# Varying an antibody Fv against an RNA-binding S4 protein

The starting design is an antibody Fv, with a heavy chain (HC) and a light chain (LC), set against an RNA-binding S4 protein from Bacteroidota, or possibly one domain of it. All structures here are models, so every effect on binding is predicted rather than measured.

Target: MLEFELTEDYIELIKLLKVLQIAENGAMAKTLVENGEVVRNGEPESRKRAKIRKGEVIKVLGQTIKVI

Starting Fv: VH: EVQLVESGPALVKPTQTLTLTCSFSGFSLSTSGMHVSWIRQPPGKALEWLALINVNSDDEYITYSSSLKTRLTISKDTSKSQVVLTMTNMDPVDTATYYCAREGTGSGHPIIGFDLWGRGTLVTVSS VL: QPVLTQPPSASGTPGQRVTISCSGSSSNIGLLFVSWYQQVPGTAPKLLIYGNNKRPSGVPDRFSGSKSATSASLAISGLQSEDEADYYCAALDLSGKIYRVFGGGTKLTVL

Here is the predicted structure of the unmutated complex.
């Protein structure tokens, strides 16, 4: 499980994937989200601009991210 | 010492089912984000990825080669530090060296690449 | 036909810079990470490059990776005789569920 420490109110999903280097760039991050490869709190998330907040769990490419 | 070791039969007859075991040691199974893949290489030919399973995770993440998925099953036994590949209906064209390989040594960055390989095991399919 | 296309062979003389290309598509190299492997005959492959351009510990800095559009390139500078090997590119592919694909390999000869 990867942990991401959130220092702001939220982080946009596409930025989270880039900051953790799960996605190389915005185009890759966008494609992963739009293709249904991202699971947010147990449900597929298709919104690339989704606002991710503390306590949320993101799963993508076999990785689990806990936002703390 | 960190190791992956493939085991299984060296000779299989056509139509038989191949079962291969990848045993791993020397790295923590509590590390998240780690996957094991099976990759094969026919003599003198290119590498071909077969299947992937996550290890040491609270859920299951499995992917298969699209061209071979109906013949492949991958599973894990974390108590034995093993990953098992089963391939049905073997044919002489499936003669290859079969490797297991690790991907993802997460210390804050996922590694998308096979950073540790077993020595491989040659499987010959012949009557 | 492999999903990723590499030239079947390449050559150079000691000290030269050699590049090996890997041509893919928008469903793999165009959007997803590339890795490169060196395979000395009779041995298992060894990771040279991951994440398009990153070297794992122990890989000399004369090996470098890059990508542009749907193609990737491995560069070997200061070519040495021990660099004679087969080289494979690999990528994630998104044309179905995400899976891995390898190139057909490039046999590098050091003249």
């Amino acid at each position: 499980m990867l942990e991401f420490e959130l220092t702001e109110d939220y982080i946009e999903l596409i930025k989270l994937l880039k900051v953790l280097q799960i996605a190389e760039n915005g185009a890759m991050a966008k494609t992963l989200v739009e293709n249904g490869e991202v699971v947010r709190n147990g449900e597929p998330e298709s919104r690339k601009r989704a606002k991710i907040r503390k306590g949320e769990v993101i799963k993508v490419l076999g990785q689990t991210i806990k936002v703390i | 010492e960190v190791q992956l070791v493939e085991s299984g039969p060296a000779l299989v007859k056509p139509t038989q089912t191949l079962t291969l075991t990848c045993s791993f040691s020397g790295f923590s199974l509590s590390t998240s984000g780690m996957h094991v893949s099976w990759i094969r290489q026919p003599p003198g030919k290119a590498l071909e990825w077969l299947a992937l399973i996550n290890v040491n995770s609270d859920d299951e993440y499995i992917t298969y080669s699209s061209s071979l998925k109906t013949r492949l099953t991958i599973s894990k036994d974390t108590s034995k530090s093993q990953v098992v590949l089963t391939m049905t209906n073997m044919d002489p064209v499936d003669t290859a060296t079969y490797y297991c390989a690790r991907e993802g040594t997460g210390s804050g960055h996922p590694i998308i690449g096979f950073d540790l390989w077993g020595r491989g095991t040659l499987v010959t399919v012949s009557s | 036909q492999p999903v990723l296309t590499q030239p079947p062979s390449a050559s150079g003389t000691p000290g030269q810079r050699v590049t090996i290309s890997c041509s893919g598509s928008s469903s793999n190299i165009g959007l997803l990470f590339v890795s490169w492997y060196q395979q000395v005959p009779g041995t298992a492959p060894k990771l040279l490059i991951y994440g398009n351009n990153k070297r794992p510990s122990g890989v000399p800095d004369r090996f470098s990776g890059s990508k542009s559009a749907t193609s990737a390139s491995l560069a070997i500078s200061g070519l040495q005789s021990e660099d004679e090997a087969d080289y494979y590119c690999a990528a994630l592919d998104l044309s179905g569920k995400i899976y891995r694909v390898f190139g057909g390999g490039t046999k590098l000869t050091v003249l």

Numbering runs sequentially along each chain, without an antibody scheme. Binder residues are marked HC or LC, and unmarked residues belong to the target.

The heavy chain covers a turn between two target strands. HC Tyr61 packs on Leu61 and Gly62, HC His35 meets Gly62, and HC Asp59 forms a salt bridge with Lys59. CDR-H3 reaches the loop at Gln21 and Ile22. The light chain lies along the helix bearing Met28 and Thr31, with LC Asn52 and the framework residue LC Lys67 engaging nearby Glu24. Each variant is built on, and compared with, the incumbent, the best design so far.

## The rim near Met1 and Gln21

HC S32H with LC I98S is computed to be about neutral. In CDR-H1, HC Ser32 only grazes Met1 and Leu2, whereas histidine packs on Met1 and hydrogen-bonds to its backbone. In CDR-L3, the small serine gives up the packing of LC Ile98 on Glu37 and Leu61. Gain and loss may cancel, and the starting design stays.

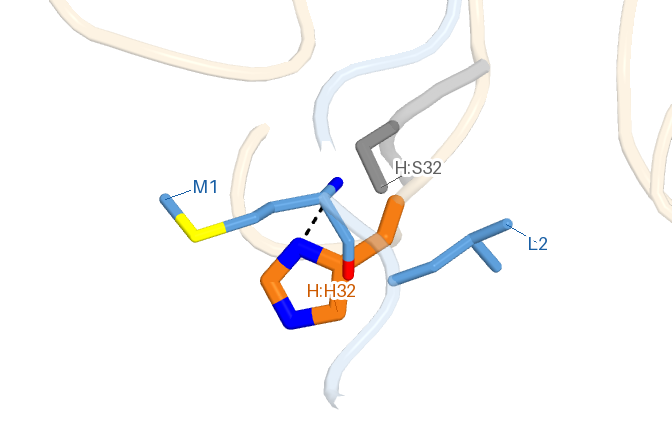
HC S32H beside target Met1 and Leu2, with the old side chain gray, the new one orange and target residues blue, as in all close-ups. The close-ups each come from a single predicted structure, whose polar contacts are dashed; the description keeps to bonds found in a majority of the models.

HC P110I with LC K54R also makes little computed difference and is not kept. HC Ile110 retains the proline's contact with Gln21 but not Ile22, while LC Arg54 just reaches Gln21. HC His109 picks up Leu2 and Leu20, and the backbone of HC Gly33 loses its hydrogen bond to Gln63.

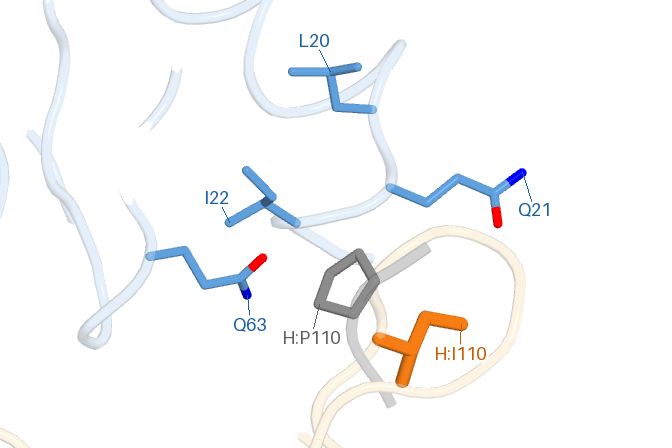
HC P110I with target Leu20, Gln21, Ile22 and Gln63.

## The Leu61 turn and the Thr31 helix

HC Y61L/G108S is computed to be unfavorable. It yields no reliable pose, so the new contacts cannot be read. Leucine is still hydrophobic, but lacks the broad ring that HC Tyr61 lays on Leu61 and Gly62. The serine adds a side chain where HC Gly108 skims Leu2 and Leu20.

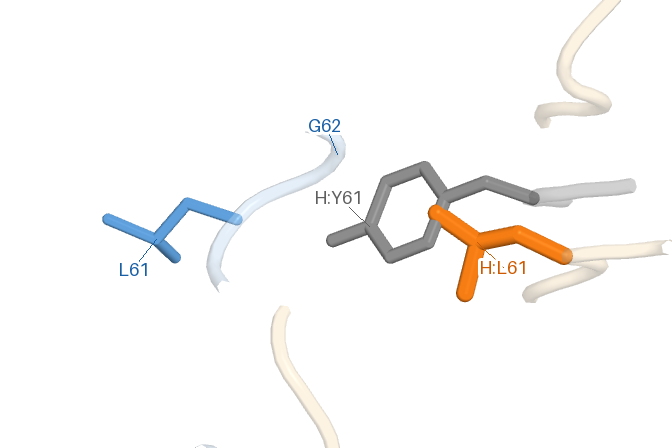
HC Y61L with target Leu61 and Gly62.

For HC Y61S with LC K54Q, the computed effect is again unfavorable, and the binding mode is uncertain. LC Lys54 has no steady contact to lose, which puts suspicion on shrinking HC Tyr61 to a small polar residue.

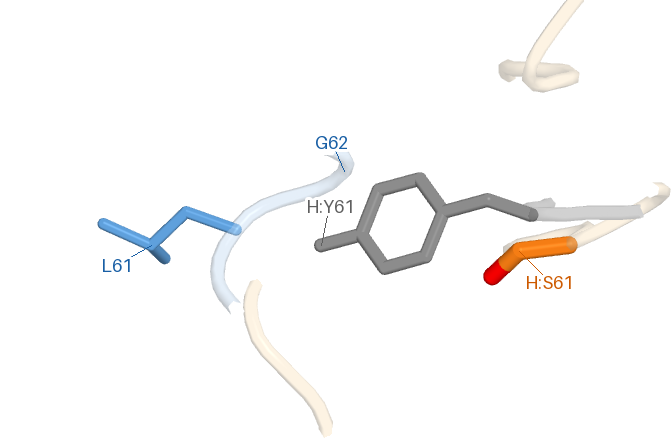
HC Y61S with target Leu61 and Gly62.

Pairing HC Y61N with LC L94Y is likewise computed to be unfavorable. The models fail to settle, and a bulkier ring where LC Leu94 meets Thr31 could contribute. Still, loss of HC Tyr61 is common to these three variants. Its flat face probably suits Gly62, whose backbone has no side chain to shield it.

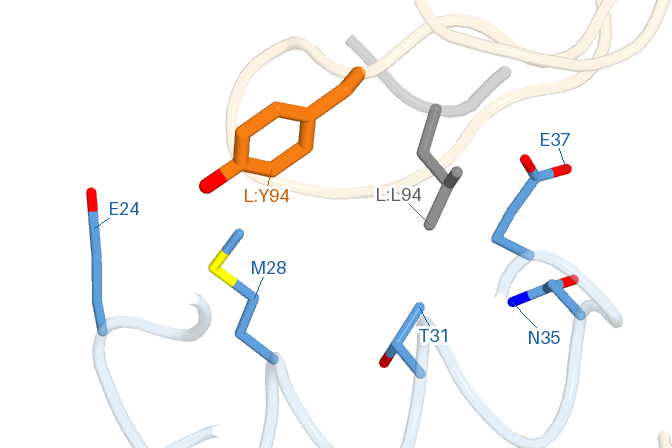
LC L94Y with target Glu24, Met28, Thr31, Asn35 and Glu37.

HC G108V with LC L31F comes out unfavorable in the computation, without a dependable pose. Both changes add bulk, one near Leu2 and Leu20, the other where LC Leu31 rests on Thr31. Crowding or lost CDR-H3 flexibility is plausible, but neither change is isolated.

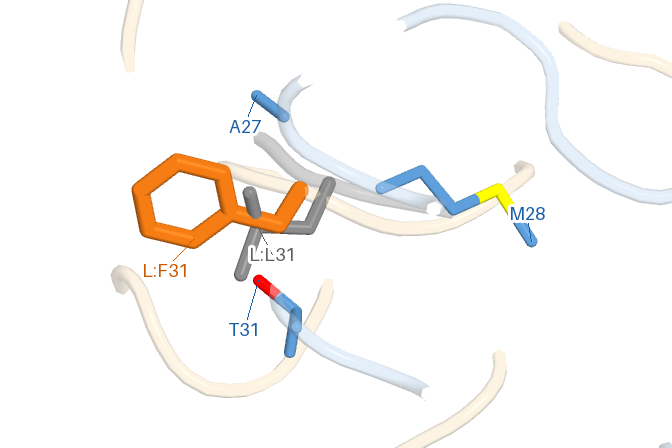
LC L31F with target Ala27, Met28 and Thr31.

## CDR-H1 and CDR-H3

HC H35L/H109Q is computed to be favorable and becomes the incumbent. HC Leu35 packs on Gly62 and HC Gln109 on Gln21, just as the histidines do, so the contacts do not explain the gain. Leucine may fit the turn better because it has no polar ring atoms to satisfy when buried.

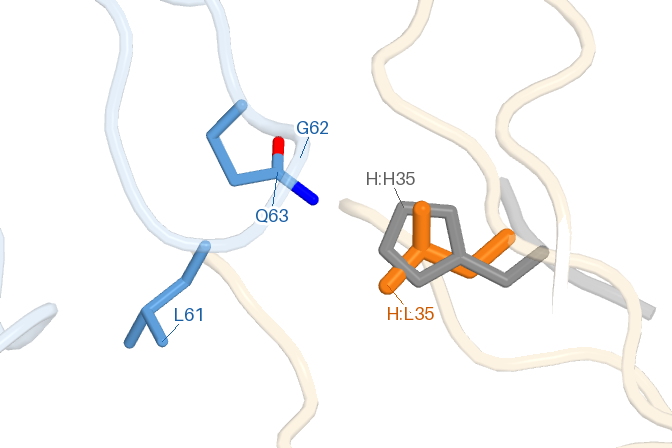
HC H35L with target Leu61, Gly62 and Gln63.

The computed effect of HC L35A/P110L is strongly unfavorable, and no trustworthy pose emerges. Alanine may be too short to reach Gly62. Leucine meanwhile replaces the rigid HC Pro110, which in this incumbent packs on Leu2 and Ile22. Isoleucine was tolerated there earlier, hinting that the alanine matters, though the background differs.

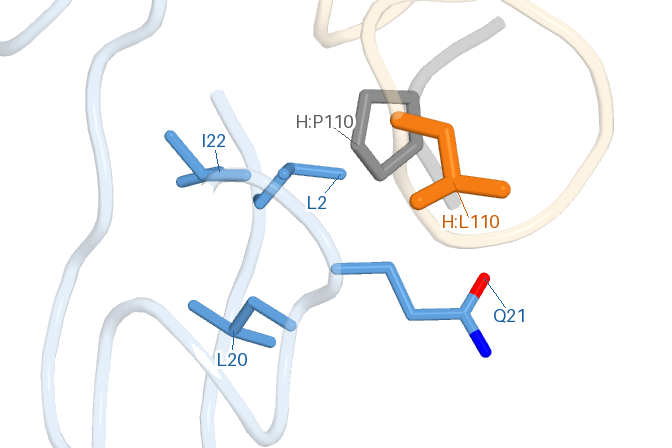
HC P110L with target Leu2, Leu20, Gln21 and Ile22.

HC G33K/T105P is computed to be unfavorable. HC Lys33 packs on Met1, where the glycine only brushes Met1 and Gln63, and HC Gln109 gains a hydrogen bond to Gln21. The proline loses the faint contact of HC Thr105 with Leu2. These contacts hardly account for the decline, though proline could distort CDR-H3.

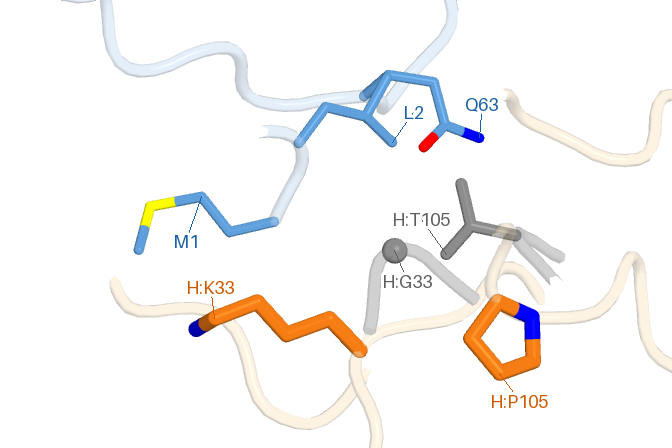
HC G33K/T105P with target Met1, Leu2 and Gln63.

With HC G33K/T105I, the computed result is unfavorable too. The lysine now packs on Gln63, and the isoleucine makes no steady contact. Proline is therefore not required for a decline. An unpaired positive charge or the missing threonine could explain both variants.

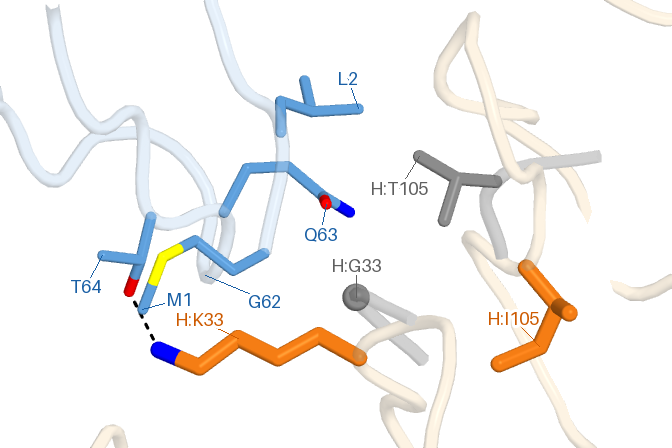
HC G33K/T105I with target Met1, Leu2, Gly62, Gln63 and Thr64.

HC L35R with LC N52S is computed to be strongly unfavorable, leaving the pose unresolved. Arginine brings a long, charged side chain to the spot where HC Leu35 meets Gly62, and burying it would probably be costly. The serine also shortens LC Asn52, a hydrogen-bond partner of Glu24.

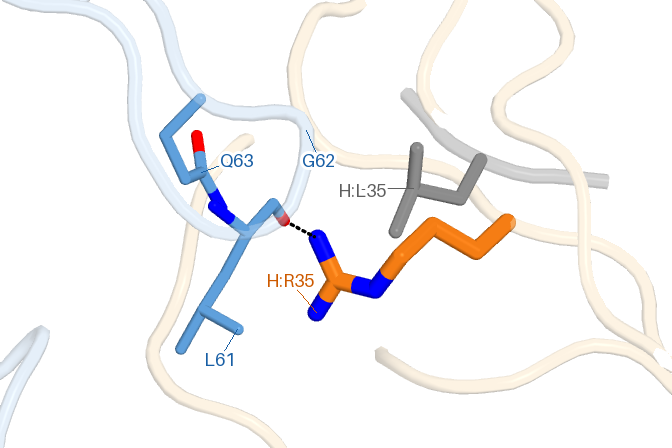
HC L35R with target Leu61, Gly62 and Gln63.

## The light chain at Glu24 and Met28

LC L32T/N52S is computed to be strongly favorable and takes over as the incumbent. LC Thr32 keeps the leucine's packing on Met28, while LC Ser52 only grazes Glu24 in place of a hydrogen bond. LC Phe33 leaves Met28, and LC Leu94 gains packing on Leu32 and a backbone hydrogen bond to Asn35. The smaller side chains may let the light chain settle better along the helix. The serine's presence here also makes HC Arg35 the likelier cause of the preceding decline.

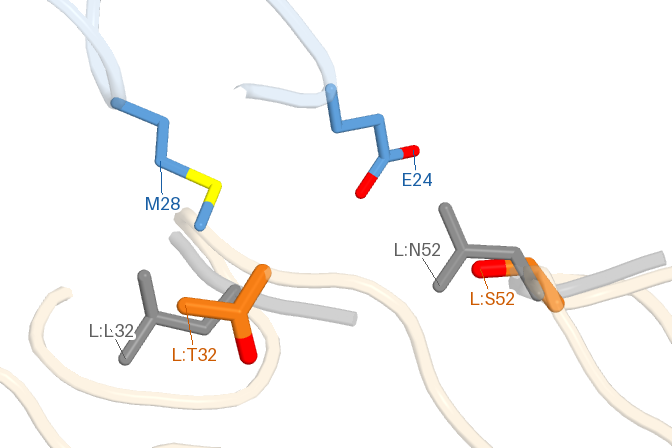
LC L32T/N52S with target Glu24 and Met28.

At the same positions, LC T32K/S52Y proves strongly unfavorable in the computation. No credible pose remains to inspect, but large side chains facing Met28 and Glu24 would fit poorly if this patch needs a close approach.

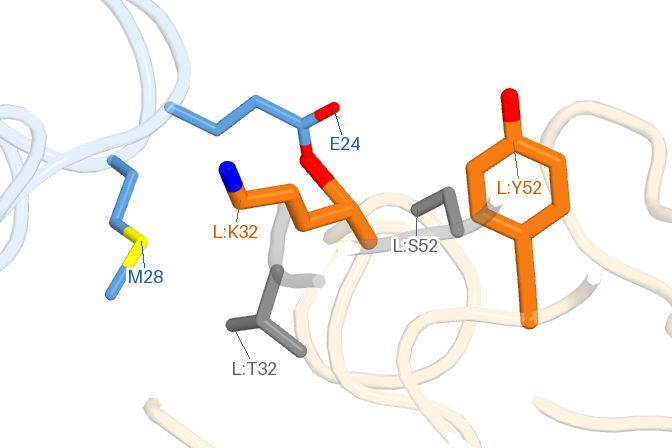
LC T32K/S52Y with target Glu24 and Met28.

## The strand and helix faces

HC G33E with LC I98P is computed to be favorable, and both changes carry forward. In the incumbent, HC Gly33 offers a backbone hydrogen bond to Gln63. Glutamate instead packs on Gln63 and Thr64 and hydrogen-bonds to Thr64, including its backbone. A carboxylate can accept a bond from a backbone NH, which the lysine tried earlier cannot. LC Pro98 preserves packing on Glu37 and Leu61, HC Asp58 gains a salt bridge with Lys59, and HC Ser32 slips off Met1. The glutamate is a plausible source of the gain, but is not tested alone.

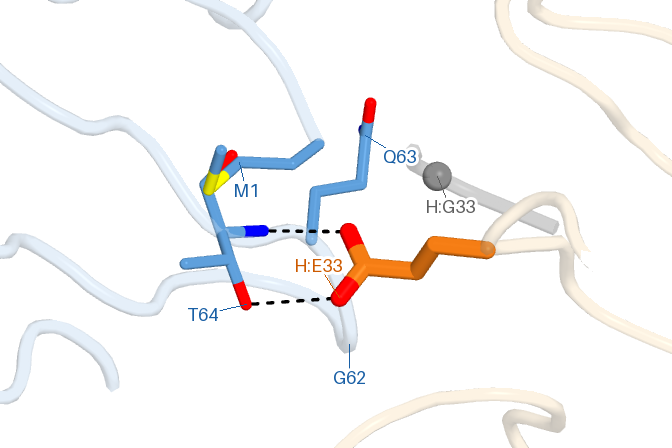
HC G33E with target Met1, Gly62, Gln63 and Thr64, the old binder laid onto the new pose.

LC F33Y/K97Y is computed to be roughly neutral, so the incumbent holds. LC Tyr33 keeps the phenylalanine's packing on Gln21, Ala23 and Glu24 and adds a hydrogen bond to the Gln21 backbone. LC Tyr97, like the lysine, scarcely reaches Glu37, and HC Glu33 loses its packing on Gln63. The added hydrogen bond brings no net predicted benefit.

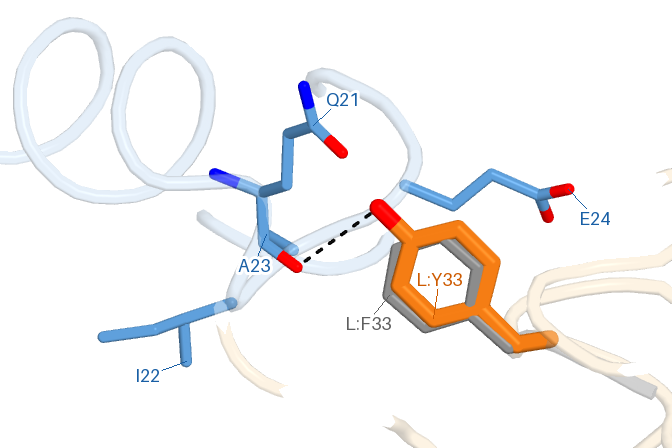
LC F33Y with target Gln21, Ile22, Ala23 and Glu24.

For LC F33N/L94R, the computed effect is strongly unfavorable. LC Asn33 retains only Glu24 among the ring's partners. LC Arg94 forms a salt bridge with Glu37 but gives up the leucine's hold on Thr31, Leu32 and Asn35, and LC Leu31 also comes off Thr31. An exposed charge pair appears to be a poor trade for this much packing.

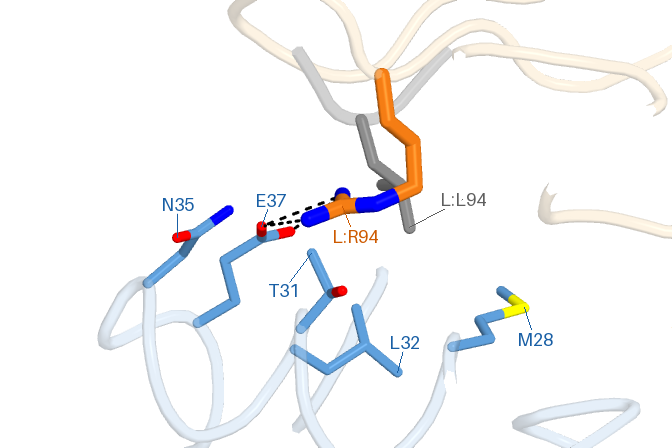
LC L94R with target Met28, Thr31, Leu32, Asn35 and Glu37.

HC N54L/T105A is computed to be unfavorable. In CDR-H2, leucine packs on Gly62, which the asparagine only skirts, while alanine drops the threonine's light contacts with Met1, Leu2 and Gln63. HC Glu33 loses its packing on Gln63 and Thor64's neighboring surface, along with its hydrogen bond to the Thr64 backbone. Either change might disturb the glutamate's placement.

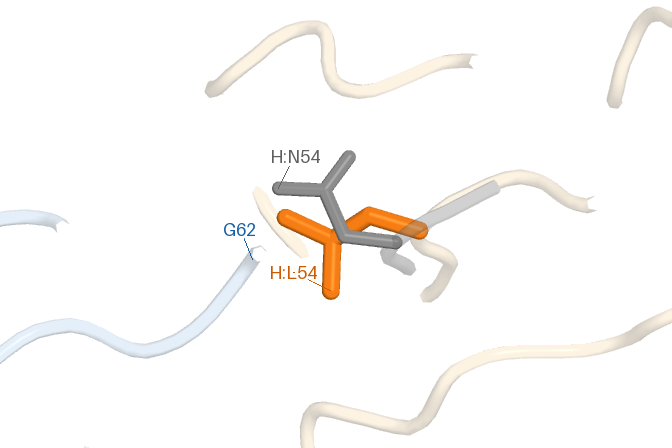
HC N54L with target Gly62.

HC D59L/Y61D has a strongly unfavorable computed effect. Neither new residue makes steady contact, so the salt bridge from HC Asp59 and the ring's packing on Leu61 and Gly62 both disappear. HC Asp58 loses Lys59 as well. The pair puts a hydrophobic group where a charge is wanted, and a charge where a flat surface seems to fit.

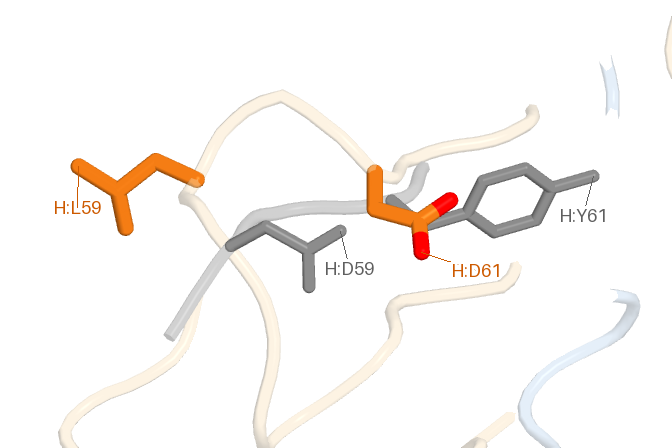
HC D59L/Y61D, the old binder laid onto the new pose, with no target residue near enough to draw.

## What the target wants

The best design carries HC G33E/H35L/H109Q and LC L32T/N52S/I98P. It is computed to be much more favorable than the start, with a confidently modeled interface.

Final Fv: VH: EVQLVESGPALVKPTQTLTLTCSFSGFSLSTSEMLVSWIRQPPGKALEWLALINVNSDDEYITYSSSLKTRLTISKDTSKSQVVLTMTNMDPVDTATYYCAREGTGSGQPIIGFDLWGRGTLVTVSS VL: QPVLTQPPSASGTPGQRVTISCSGSSSNIGLTFVSWYQQVPGTAPKLLIYGSNKRPSGVPDRFSGSKSATSASLAISGLQSEDEADYYCAALDLSGKPYRVFGGGTKLTVL

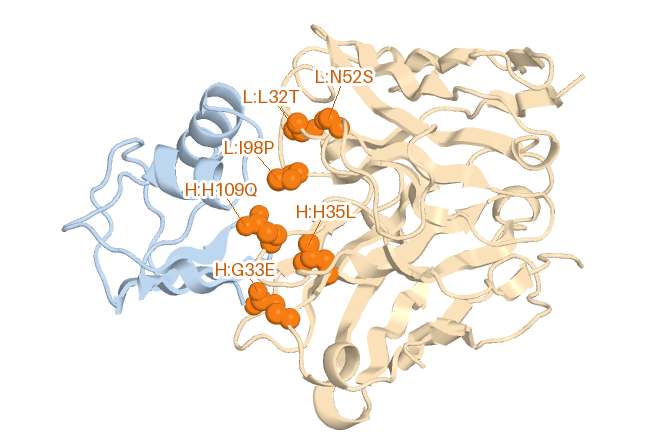
The final complex, with the target pale blue, the binder pale orange and side chains that differ from the start as orange spheres.

On the strand side, the predictions favor covering Leu61 and Gly62 with an aromatic HC Tyr61 and mid-sized nonpolar residues: HC Leu35, LC Leu92 and LC Pro98. Acidic side chains suit the border, with HC Asp58 and HC Asp59 at Lys59 and HC Glu33 at Thr64. HC Pro110 adds packing on Leu2 and Ile22.

On the helix side, they favor leucines at LC 31 and LC 94 around Thr31, a compact LC Thr32 at Met28, and phenylalanine or tyrosine at LC 33 over Gln21, Ala23 and Glu24. In the final model, Glu24 takes a hydrogen bond from the small LC Ser52 and a salt bridge from LC Lys67, while LC Lys54 hydrogen-bonds to Gln21.

The predictions argue against replacing HC Tyr61 with a nonaromatic residue, shrinking or charging HC Leu35, enlarging LC Thr32 and LC Ser52, or trading helix packing for a salt bridge. Lysine at HC 33 and replacements of HC Gly108 or HC Thr105 also appear only in unfavorable variants. Because all changes come in pairs, these preferences for single positions remain inferences.